# Reading the interface between a minibinder and UbiX

The target was the flavin prenyltransferase UbiX from Microbacteriaceae. Its binding site was a mostly helical patch with an exposed tryptophan and valine, bordered by polar and positively charged side chains.

Target sequence: MPRLVIGITGASGSSVAVRALELAREESVETHLVISSWGLVNLKHETGMTEGDLKPLASYTHSNRDLACEIASGSYRTDATLVVPCSARTLGTVANGTGDTLISRAADVALKERRRLVLALRESPLSPIHLRNALAVAEAGAFVVPMSPAFYTLPQSLDELFTSMAARLLDHAGVETSALPRWGEDLSLKRPPGSA

Starting binder, 84 residues: MSEEERLQERQQAAKSDVFYLFFREAGLDEDYMEDIYDDPAVKEAFFRALETGDTEALEAALRRYLNDDEVDLFIRLFREVRNR

Computed backbone of the complex, before any changes:
């Protein structure tokens, strides 16, 4: 089963991060959760959840200040790192290799070990500096997946929207879920049913 | 969970509440809010103000980042949350 680092940073989009944890657990993925301080503030506001509420959804939870733990080392095998949401600050620290947190270190490890790195960027509007940083991480091998939902899936609720976004991010991280609609397989273009 | 851990959780919850309310009303950038939130001097002064009710040290720490009107707003929200 793959090992996935999930980093939650201080940008809007906490509900998608929660859904990603839920979907990864449904797929029996070994998840290593790290949450930044402002990520916890946003989590509480947007979802009402605390870190304690998220811990059961992950296999392991690490402090964002614990640079001595296993996921800070390239010799600890992980398959992917997903940062959802990814703040503009986190994007910049990854692009420039200047991070001093576990999330930024895990992202650096993914890049240097040529593992998958998925950055679910949430910032609007984007400055030229943000765009330059996004290009830099993409050139280094990361997936930059903006928190821009697809509407063609015809979601009938926010929950469906969050699920489709989380499933898409996990797919880029190498985790397939049945929650991801695919052209030609799941999209017979049914009339919308009731919410899921 | 120890009584110390429960106190820390309550203090942390109050801090996140005050900072988020301030973020919404002041309209500051989230990364700038995170800088203030993570500053150890601000954190220490905040928890001391929660214990004692004396906001002088907290106001001084916040002025590194905030103008007078913003500090006044923060302290008003701090007192509202503390009194809950």
């Amino acid at each position: 089963m793959p090992r996935l680092v999930i980093g939650i940073t201080g940008a809007s989009g906490s509900s998608v991060a929660v859904r990603a944890l839920e979907l990864a657990r449904e797929e029996s993925v070994e998840t290593h959760l790290v949450i930044s301080s402002w990520g916890l503030v946003n989590l509480k506001h947007e979802t009402g959840m605390t870190e304690g509420d998220l811990k059961p959804l992950a296999s392991y939870t690490h402090s964002n200040r614990d640079l001595a733990c296993e996921i800070a080392s390239g010799s600890y095998r992980t398959d992917a790192t997903l940062v959802v949401p990814c703040s503009a600050r986190t994007l910049g620290t990854v692009a420039n290799g200047t991070g001093d947190t576990l999330i930024s270190r895990a992202a650096d490890v993914a890049l240097k070990e040529r593992r998958r790195l998925v950055l679910a960027l949430r910032e609007s509007p984007l400055s030229p500096i943000h765009l330059r940083n996004a290009l830099a991480v993409a050139e280094a091998g990361a997936f930059v997946v903006p928190m821009s939902p697809a509407f063609y899936t015809l979601p009938q609720s926010l929950d469906e929207l969050f699920t489709s976004m989380a499933a898409r991010l996990l797919d880029h991280a190498g985790v397939e879920t049945s929650a991801l609609p695919r052209w030609g397989e799941d999209l017979s273009l049914k009339r919308p049913p009731g919410s899921a | 969970m120890s009584e110390e851990e429960r106190l820390q959780e309550r203090q942390q919850a109050a801090k996140s509440d005050v900072f988020y309310l301030f973020f919404r009303e002041a309209g500051l950038d989230e990364d700038y809010m995170e800088d203030i939130y993570d500053d150890p001097a601000v954190k220490e002064a905040f928890f001391r103000a929660l214990e004692t009710g004396d906001t002088e040290a907290l106001e001084a720490a916040l002025r590194r980042y905030l103008n007078d009107d913003e500090v006044d707003l923060f302290i008003r929200l701090f007192r509202e949350v503390r009194n809950r």

All structures and binding outcomes here were computer predictions, not measurements. A script chose the replacements and made each mutant from the best design so far, called the template. Replaced residues always belong to the binder, and their contact partners to the target.

Initially, binder Phe19, Phe23, Met33, Glu34 and Tyr37 surrounded target Trp38, while binder Tyr20 lay against target Val41 and His45. Salt bridges joined binder Asp17 to target Lys44, and binder Glu34 and Asp35 to target Arg89.

## The edge of helix 1

The first mutant was Glu9→Asn + Lys15→Met + Ala57→Gly. None of the old residues, two in helix 1 and one in helix 4, touched the target consistently. It was predicted to associate far more readily than the start, and became the template.

The pose shifted. Asn9 only grazed target Thr50 and Gly52, and Met15 and Gly57 had no steady partners, but binder Gln12 now reached target Leu40 and Glu51, and binder Ala13 met target Lys44. An unfavorable approach between binder Asp29 and target Glu123 disappeared, as did binder Tyr37's contact with target Trp38. Helix 1 may have seated better, though no single replacement could be credited.

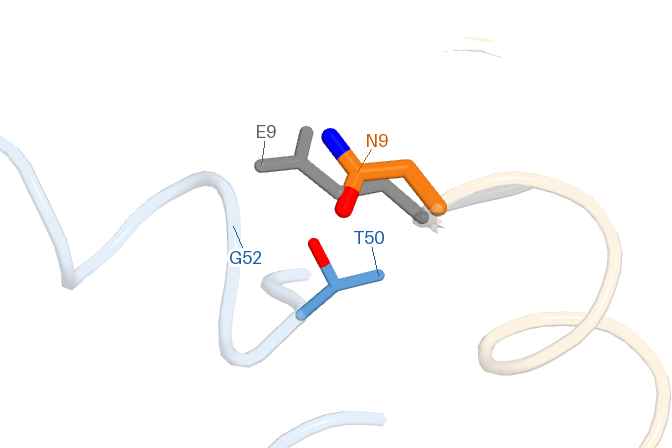
Glu9→Asn near target Thr50 and Gly52, with the old binder overlaid on the new pose, the old side chain gray, the new one orange and target residues blue. The close-ups each come from a single predicted structure, whose polar contacts are dashed; the discussion ignores those that don't recur across predictions.

## Helix 2 and the target's arginines

Next came Ala13→Ser + Asp31→Phe + Tyr37→Leu. Ala13 had rested on target Lys44, Asp31 had paired with Arg89, and Tyr37 had covered Ser37 and Val41. Predicted binding was worse. Ser13 hydrogen-bonded to Lys44, Phe31 met Arg89 through packing and a backbone hydrogen bond, and Leu37 touched Ser37 and Trp38. Losing the salt bridge and the Val41 contact may have mattered, and binder Phe19 also came off target Trp38.

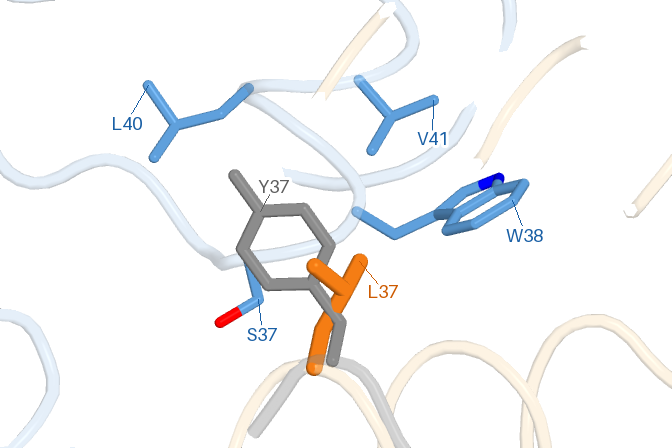
Tyr37→Leu beside target Ser37, Trp38, Leu40 and Val41.

In Met1→Asn + Asp35→Gln + Asp38→Lys, Met1 had brushed target Gly52, Asp35 had formed a salt bridge with Arg89, and Asp38 had hydrogen-bonded to Ser37 and, through a backbone contact, Arg65. This form was expected to grip far less tightly. It had no reliable pose, so its contacts were unknown, but removing two acids and adding a lysine near two arginines plausibly spoiled the charge match.

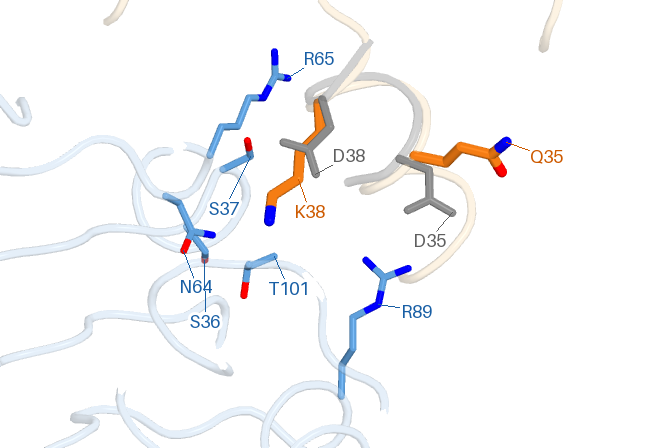
Asp38→Lys and Asp35→Gln overlaid on the template's pose, near target Ser37, Arg65 and Arg89.

## Helix 1 along target Val41 and His45

Tyr20→Ser + Asp38→Thr + Pro40→Tyr changed that same aspartate, a helix 3 proline that skimmed target Arg65, and the tyrosine that covered Val41 and hydrogen-bonded to His45. The combination was computed to be strongly destabilizing for binding, with no dependable pose. Serine was probably too small to cover the ring's patch, although the lost charge at position 38 could also have contributed.

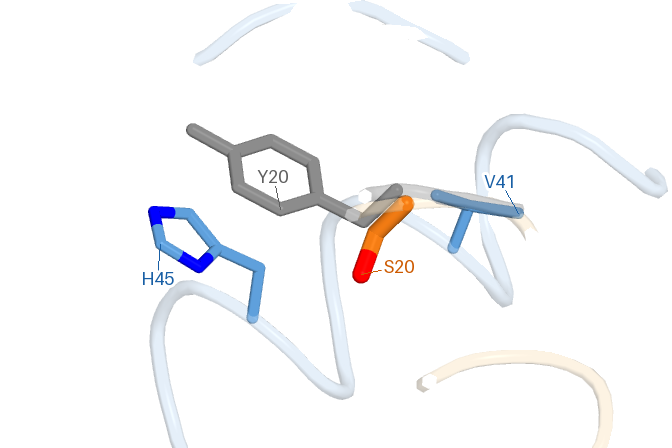
Tyr20→Ser overlaid on the template's pose, beside target Val41 and His45.

Tyr20→Trp + Glu30→Pro + Pro40→Asp revisited the partners of target His45 and Arg65, and replaced a glutamate that lay against and hydrogen-bonded to Trp38. The predicted verdict was strongly unfavorable, and the placement uncertain. Tryptophan may have fitted the tyrosine's site poorly, while proline, with its constrained backbone, may have distorted the start of helix 2.

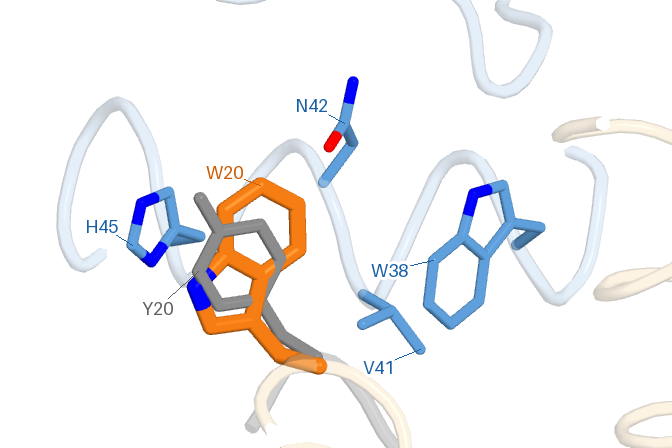
Tyr20→Trp with target Trp38, Val41, Asn42 and His45.

Asn9→Thr + Gln12→His + Tyr20→Leu altered the light contact with target Thr50 and Gly52, the ring over Val41 and His45, and Gln12, which had leaned on Leu40 and hydrogen-bonded to the Glu51 backbone. Modelled binding was far worse, without a trustworthy pose. Disturbing hydrogen bonds at two separate points along helix 1 was one possible cause.

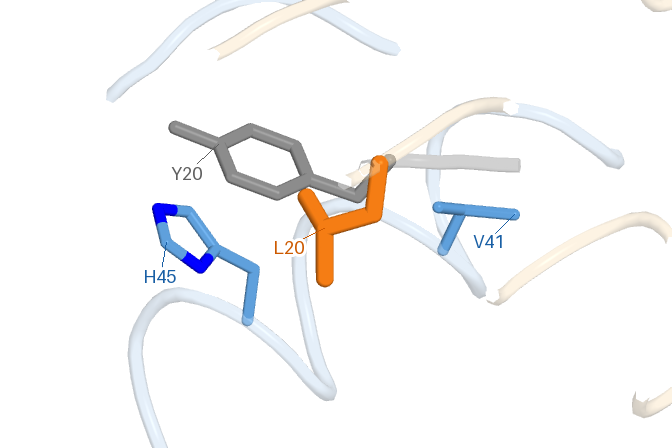
Tyr20→Leu facing target Val41 and His45.

Gln12→His + Ser16→Phe + Tyr20→Ser changed those two hydrogen-bonding residues and the serine between them, which had sat against target Val41 and Lys44. This mutant was predicted to associate far less readily and could not be placed with confidence. A phenyl ring probably crowded the serine's space, though the other replacements had also appeared in poorly performing mutants.

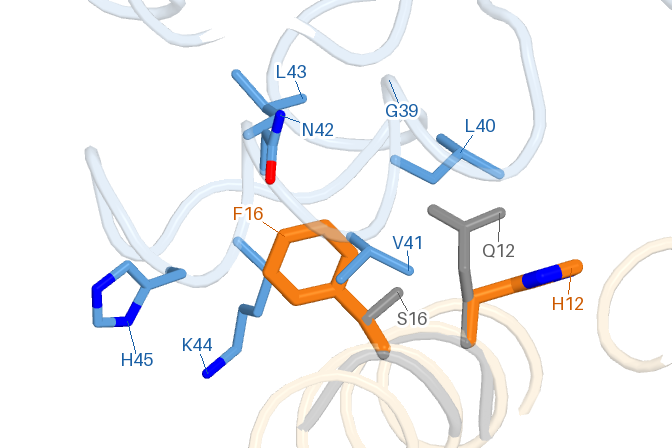
Ser16→Phe and Gln12→His overlaid on the template's pose, along target Leu40, Val41, Lys44 and His45.

With Asn9→His + Gln12→Lys + Phe19→Val, the contacts around target Thr50 to Gly52 changed together with a ring resting on Trp38. Computed binding was much worse, and no clear pose emerged. Valine likely fell short of the tryptophan, and lysine may not have reproduced glutamine's hydrogen bond.

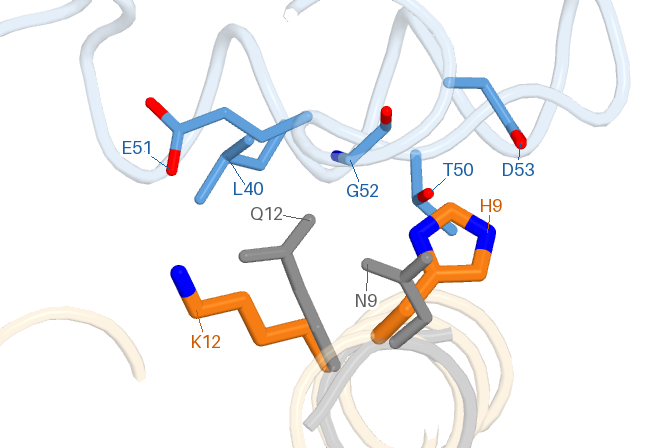
Gln12→Lys and Asn9→His overlaid on the template's pose, near target Leu40, Thr50, Glu51 and Gly52.

## Where both helices meet the target

Tyr20→Leu + Tyr37→Ile + Pro40→Tyr replaced both tyrosines touching target Val41, plus the proline near Arg65. This form was predicted to grip less tightly. Leu20 still touched Val41 and His45 but lacked the hydrogen bond, Ile37 lay on Ser37 and Trp38, and Tyr40 leaned on Arg65. Binder Arg24 and Lys43 gained hydrogen bonds to target His45 and Ser37, respectively, while binder Asp31 lost its salt bridge to target Arg89. Aliphatic side chains apparently could sustain a pose without fully substituting for the rings.

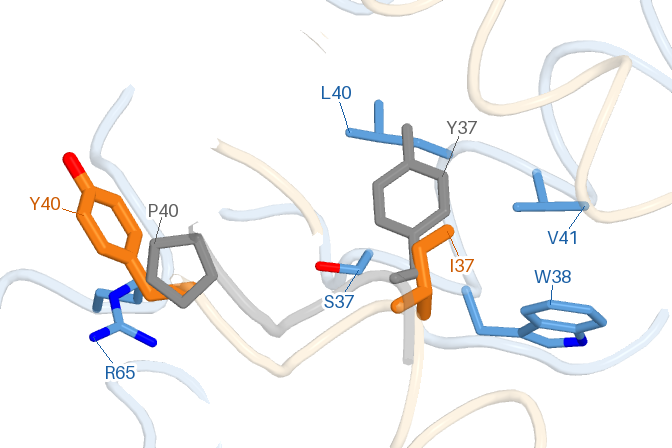
Tyr37→Ile and Pro40→Tyr with target Ser37, Trp38, Val41 and Arg65.

Asn9→Ala + Glu30→Pro + Pro40→Glu involved two glancing contacts, near target Gly52 and Arg65, and the glutamate on Trp38. It was modelled as strongly destabilizing for binding, with the pose unresolved. Since the other two positions had hardly touched the target, proline in helix 2 was the leading suspect, though it was never tested alone.

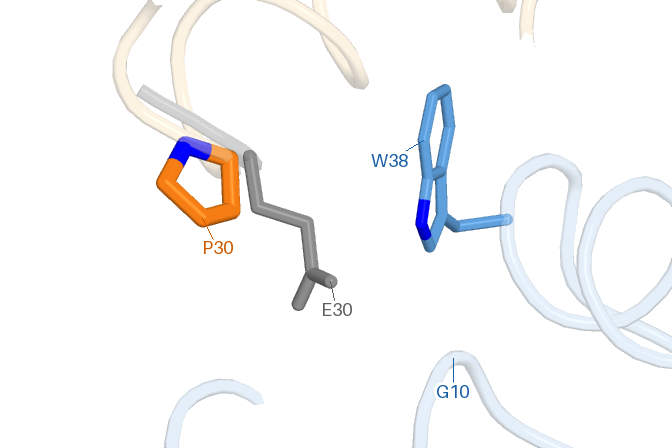
Glu30→Pro overlaid on the template's pose, near target Gly10 and Trp38.

In Ser16→Asp + Asp17→Ala + Tyr37→Asp, Ser16 and Tyr37 had both touched target Val41, and Asp17 had paired with Lys44. The computed verdict was heavily unfavorable, and no credible pose was found. Two carboxylates beside a nonpolar valine would be costly to bury, and alanine could not keep the salt bridge.

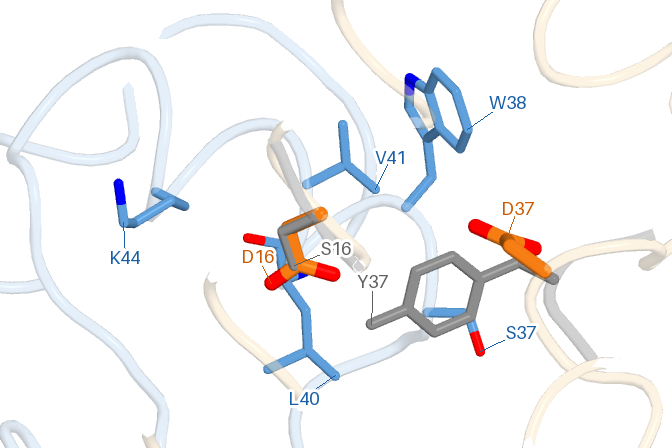
Tyr37→Asp and Ser16→Asp overlaid on the template's pose, around target Ser37, Val41 and Lys44.

Gln12→Glu + Asp17→Phe + Glu34→Ala changed the partners of target Glu51 and Lys44, along with the well-connected Glu34. That glutamate had lain against target Ser37 and Trp38, hydrogen-bonded to Ser36 and the Trp38 backbone, and paired with Arg89. The mutant was expected to associate far less readily. Its placement was uncertain, but losing two salt bridges and putting an acid near target Glu51 offered a likely explanation.

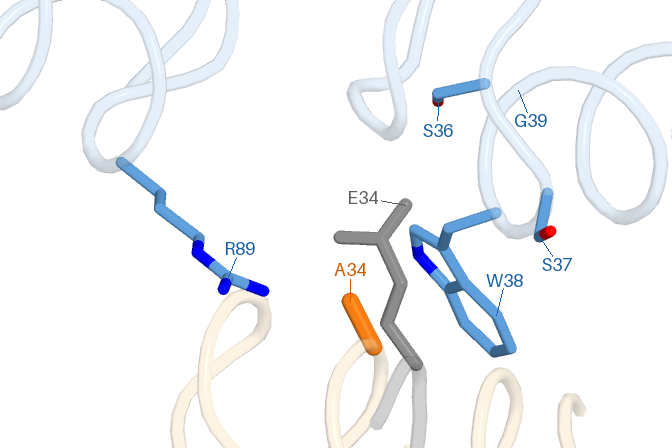
Glu34→Ala among target Ser36, Ser37, Trp38, Gly39 and Arg89.

Ala13→Ser + Ser16→Ala + Asp17→Glu changed three residues that had all touched target Lys44. Predicted binding was far worse, with no settled pose. The known contacts did not explain so large a loss from such conservative replacements, although the fit around the lysine may have been exacting.

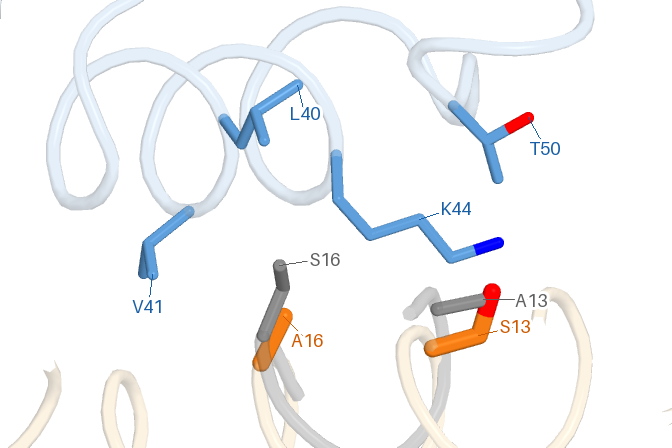
Ser16→Ala and Ala13→Ser near target Leu40, Val41, Lys44 and Thr50.

## Around target Trp38 and the flanks of the site

Asn9→Ser + Gln12→Leu + Glu30→Leu replaced two amides near target Glu51 and Gly52, and the acid on Trp38. The modelled grip was much weaker, and the pose unreliable. Leucine could not make Gln12's side-chain hydrogen bond, which may have mattered, but the three effects could not be separated.

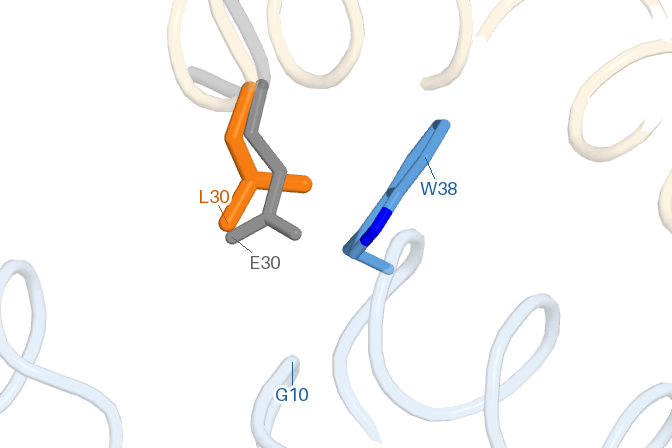
Glu30→Leu overlaid on the template's pose, beside target Gly10 and Trp38.

Met1→His + Gln12→Glu + Glu34→Arg altered the faint contact with target Gly52, the hydrogen bond to Glu51, and the network linking Ser36, Trp38 and Arg89. It was predicted to destabilize binding severely and gave no convincing pose. Arg34 would have faced target Arg89 with a like charge, probably turning attraction into repulsion.

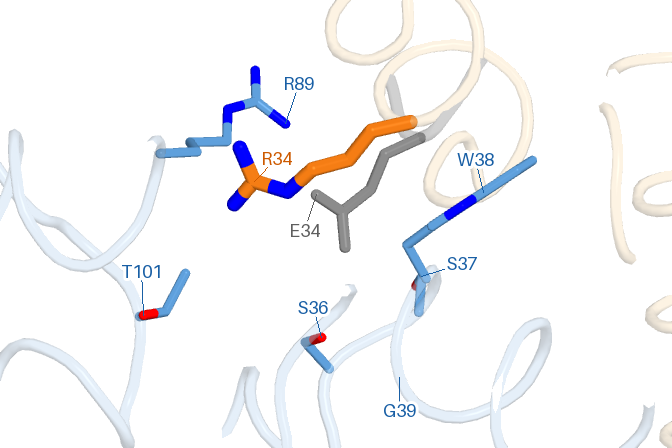
Glu34→Arg overlaid on the template's pose, near target Ser36, Ser37, Trp38 and Arg89.

In Gln12→Met + Phe19→His + Asp35→Gly, Gln12 had engaged target Leu40 and Glu51, Phe19 had touched Trp38, and Asp35 had paired with Arg89. The modelled verdict was very unfavorable, with the binder's position undetermined. Plausible costs included a lost hydrogen bond, a more polar ring against the tryptophan, and a glycine that removed a salt bridge while loosening helix 2.

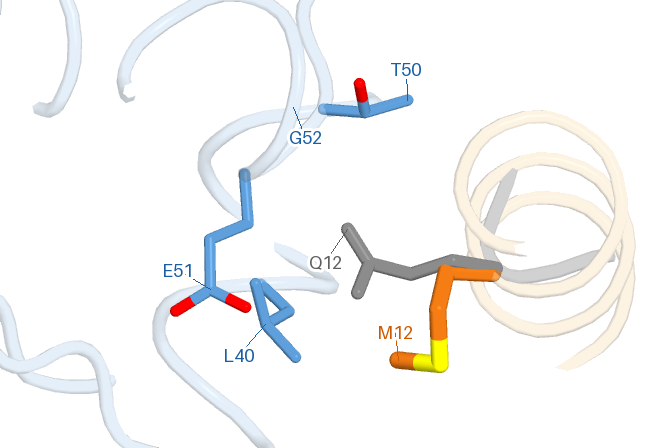
Gln12→Met overlaid on the template's pose, near target Leu40, Thr50, Glu51 and Gly52.

Glu30→Ser + Pro40→Asp + Phe78→Leu changed the glutamate on target Trp38, the proline skimming Arg65, and a helix 5 residue with no lasting target contact. This mutant was predicted to associate more readily, and became the template.

Ser30 stayed against Trp38 without the hydrogen bond, Asp40 formed a salt bridge with Arg65, and Leu78 had no steady partner. The new charge pair was a plausible source of the gain, but it was not isolated. Pro40→Asp had also appeared alongside Tyr20→Trp + Glu30→Pro, where it did not prevent a large predicted loss.

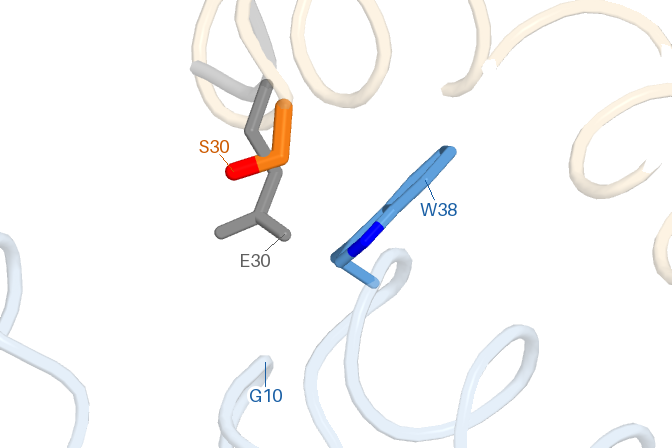
Glu30→Ser next to target Gly10 and Trp38.

## What this target wants from a binder

That last mutant was the best design overall, with far better predicted binding than the start and a confidently modelled interface. It carried Glu9→Asn + Lys15→Met + Glu30→Ser + Pro40→Asp + Ala57→Gly + Phe78→Leu.

Final sequence: MSEEERLQNRQQAAMSDVFYLFFREAGLDSDYMEDIYDDDAVKEAFFRALETGDTEGLEAALRRYLNDDEVDLFIRLLREVRNR

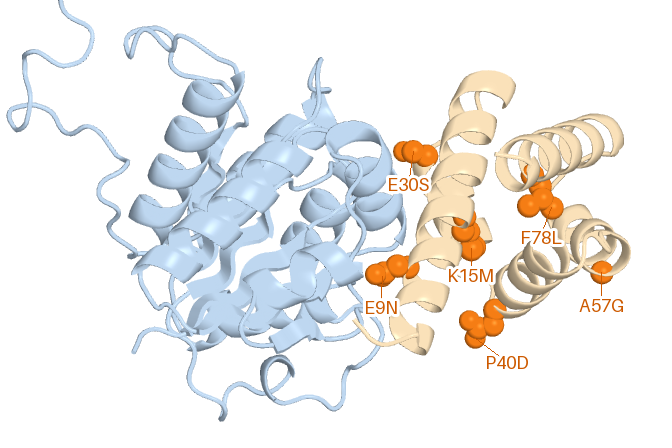
The final complex, with the target pale blue, the binder pale orange and side chains that differ from the start as orange spheres.

The predictions favored a largely aromatic center, with binder Phe19, Phe23 and Met33 around target Trp38, and binder Tyr20 and Tyr37 over target Val41, the former also hydrogen-bonding to target His45. Along binder helix 1, they favored Gln12 reaching the target's Glu51 backbone, and small Ala13 and Ser16 against target Lys44. Serine sufficed at binder position 30.

Around that center they favored acids: binder Asp17 for target Lys44, binder Asp31, Glu34 and Asp35 for target Arg89, binder Asp38 for target Ser37, and binder Asp40 for target Arg65.

They disfavored mutants that neutralized or reversed those acids, swapped out the rings at binder positions 19, 20 or 37, replaced Gln12, or put bulk or charge at 16 or proline at 30. Because every mutant carried three replacements, and Phe23 and Met33 were never varied, these preferences for individual positions remain inferences.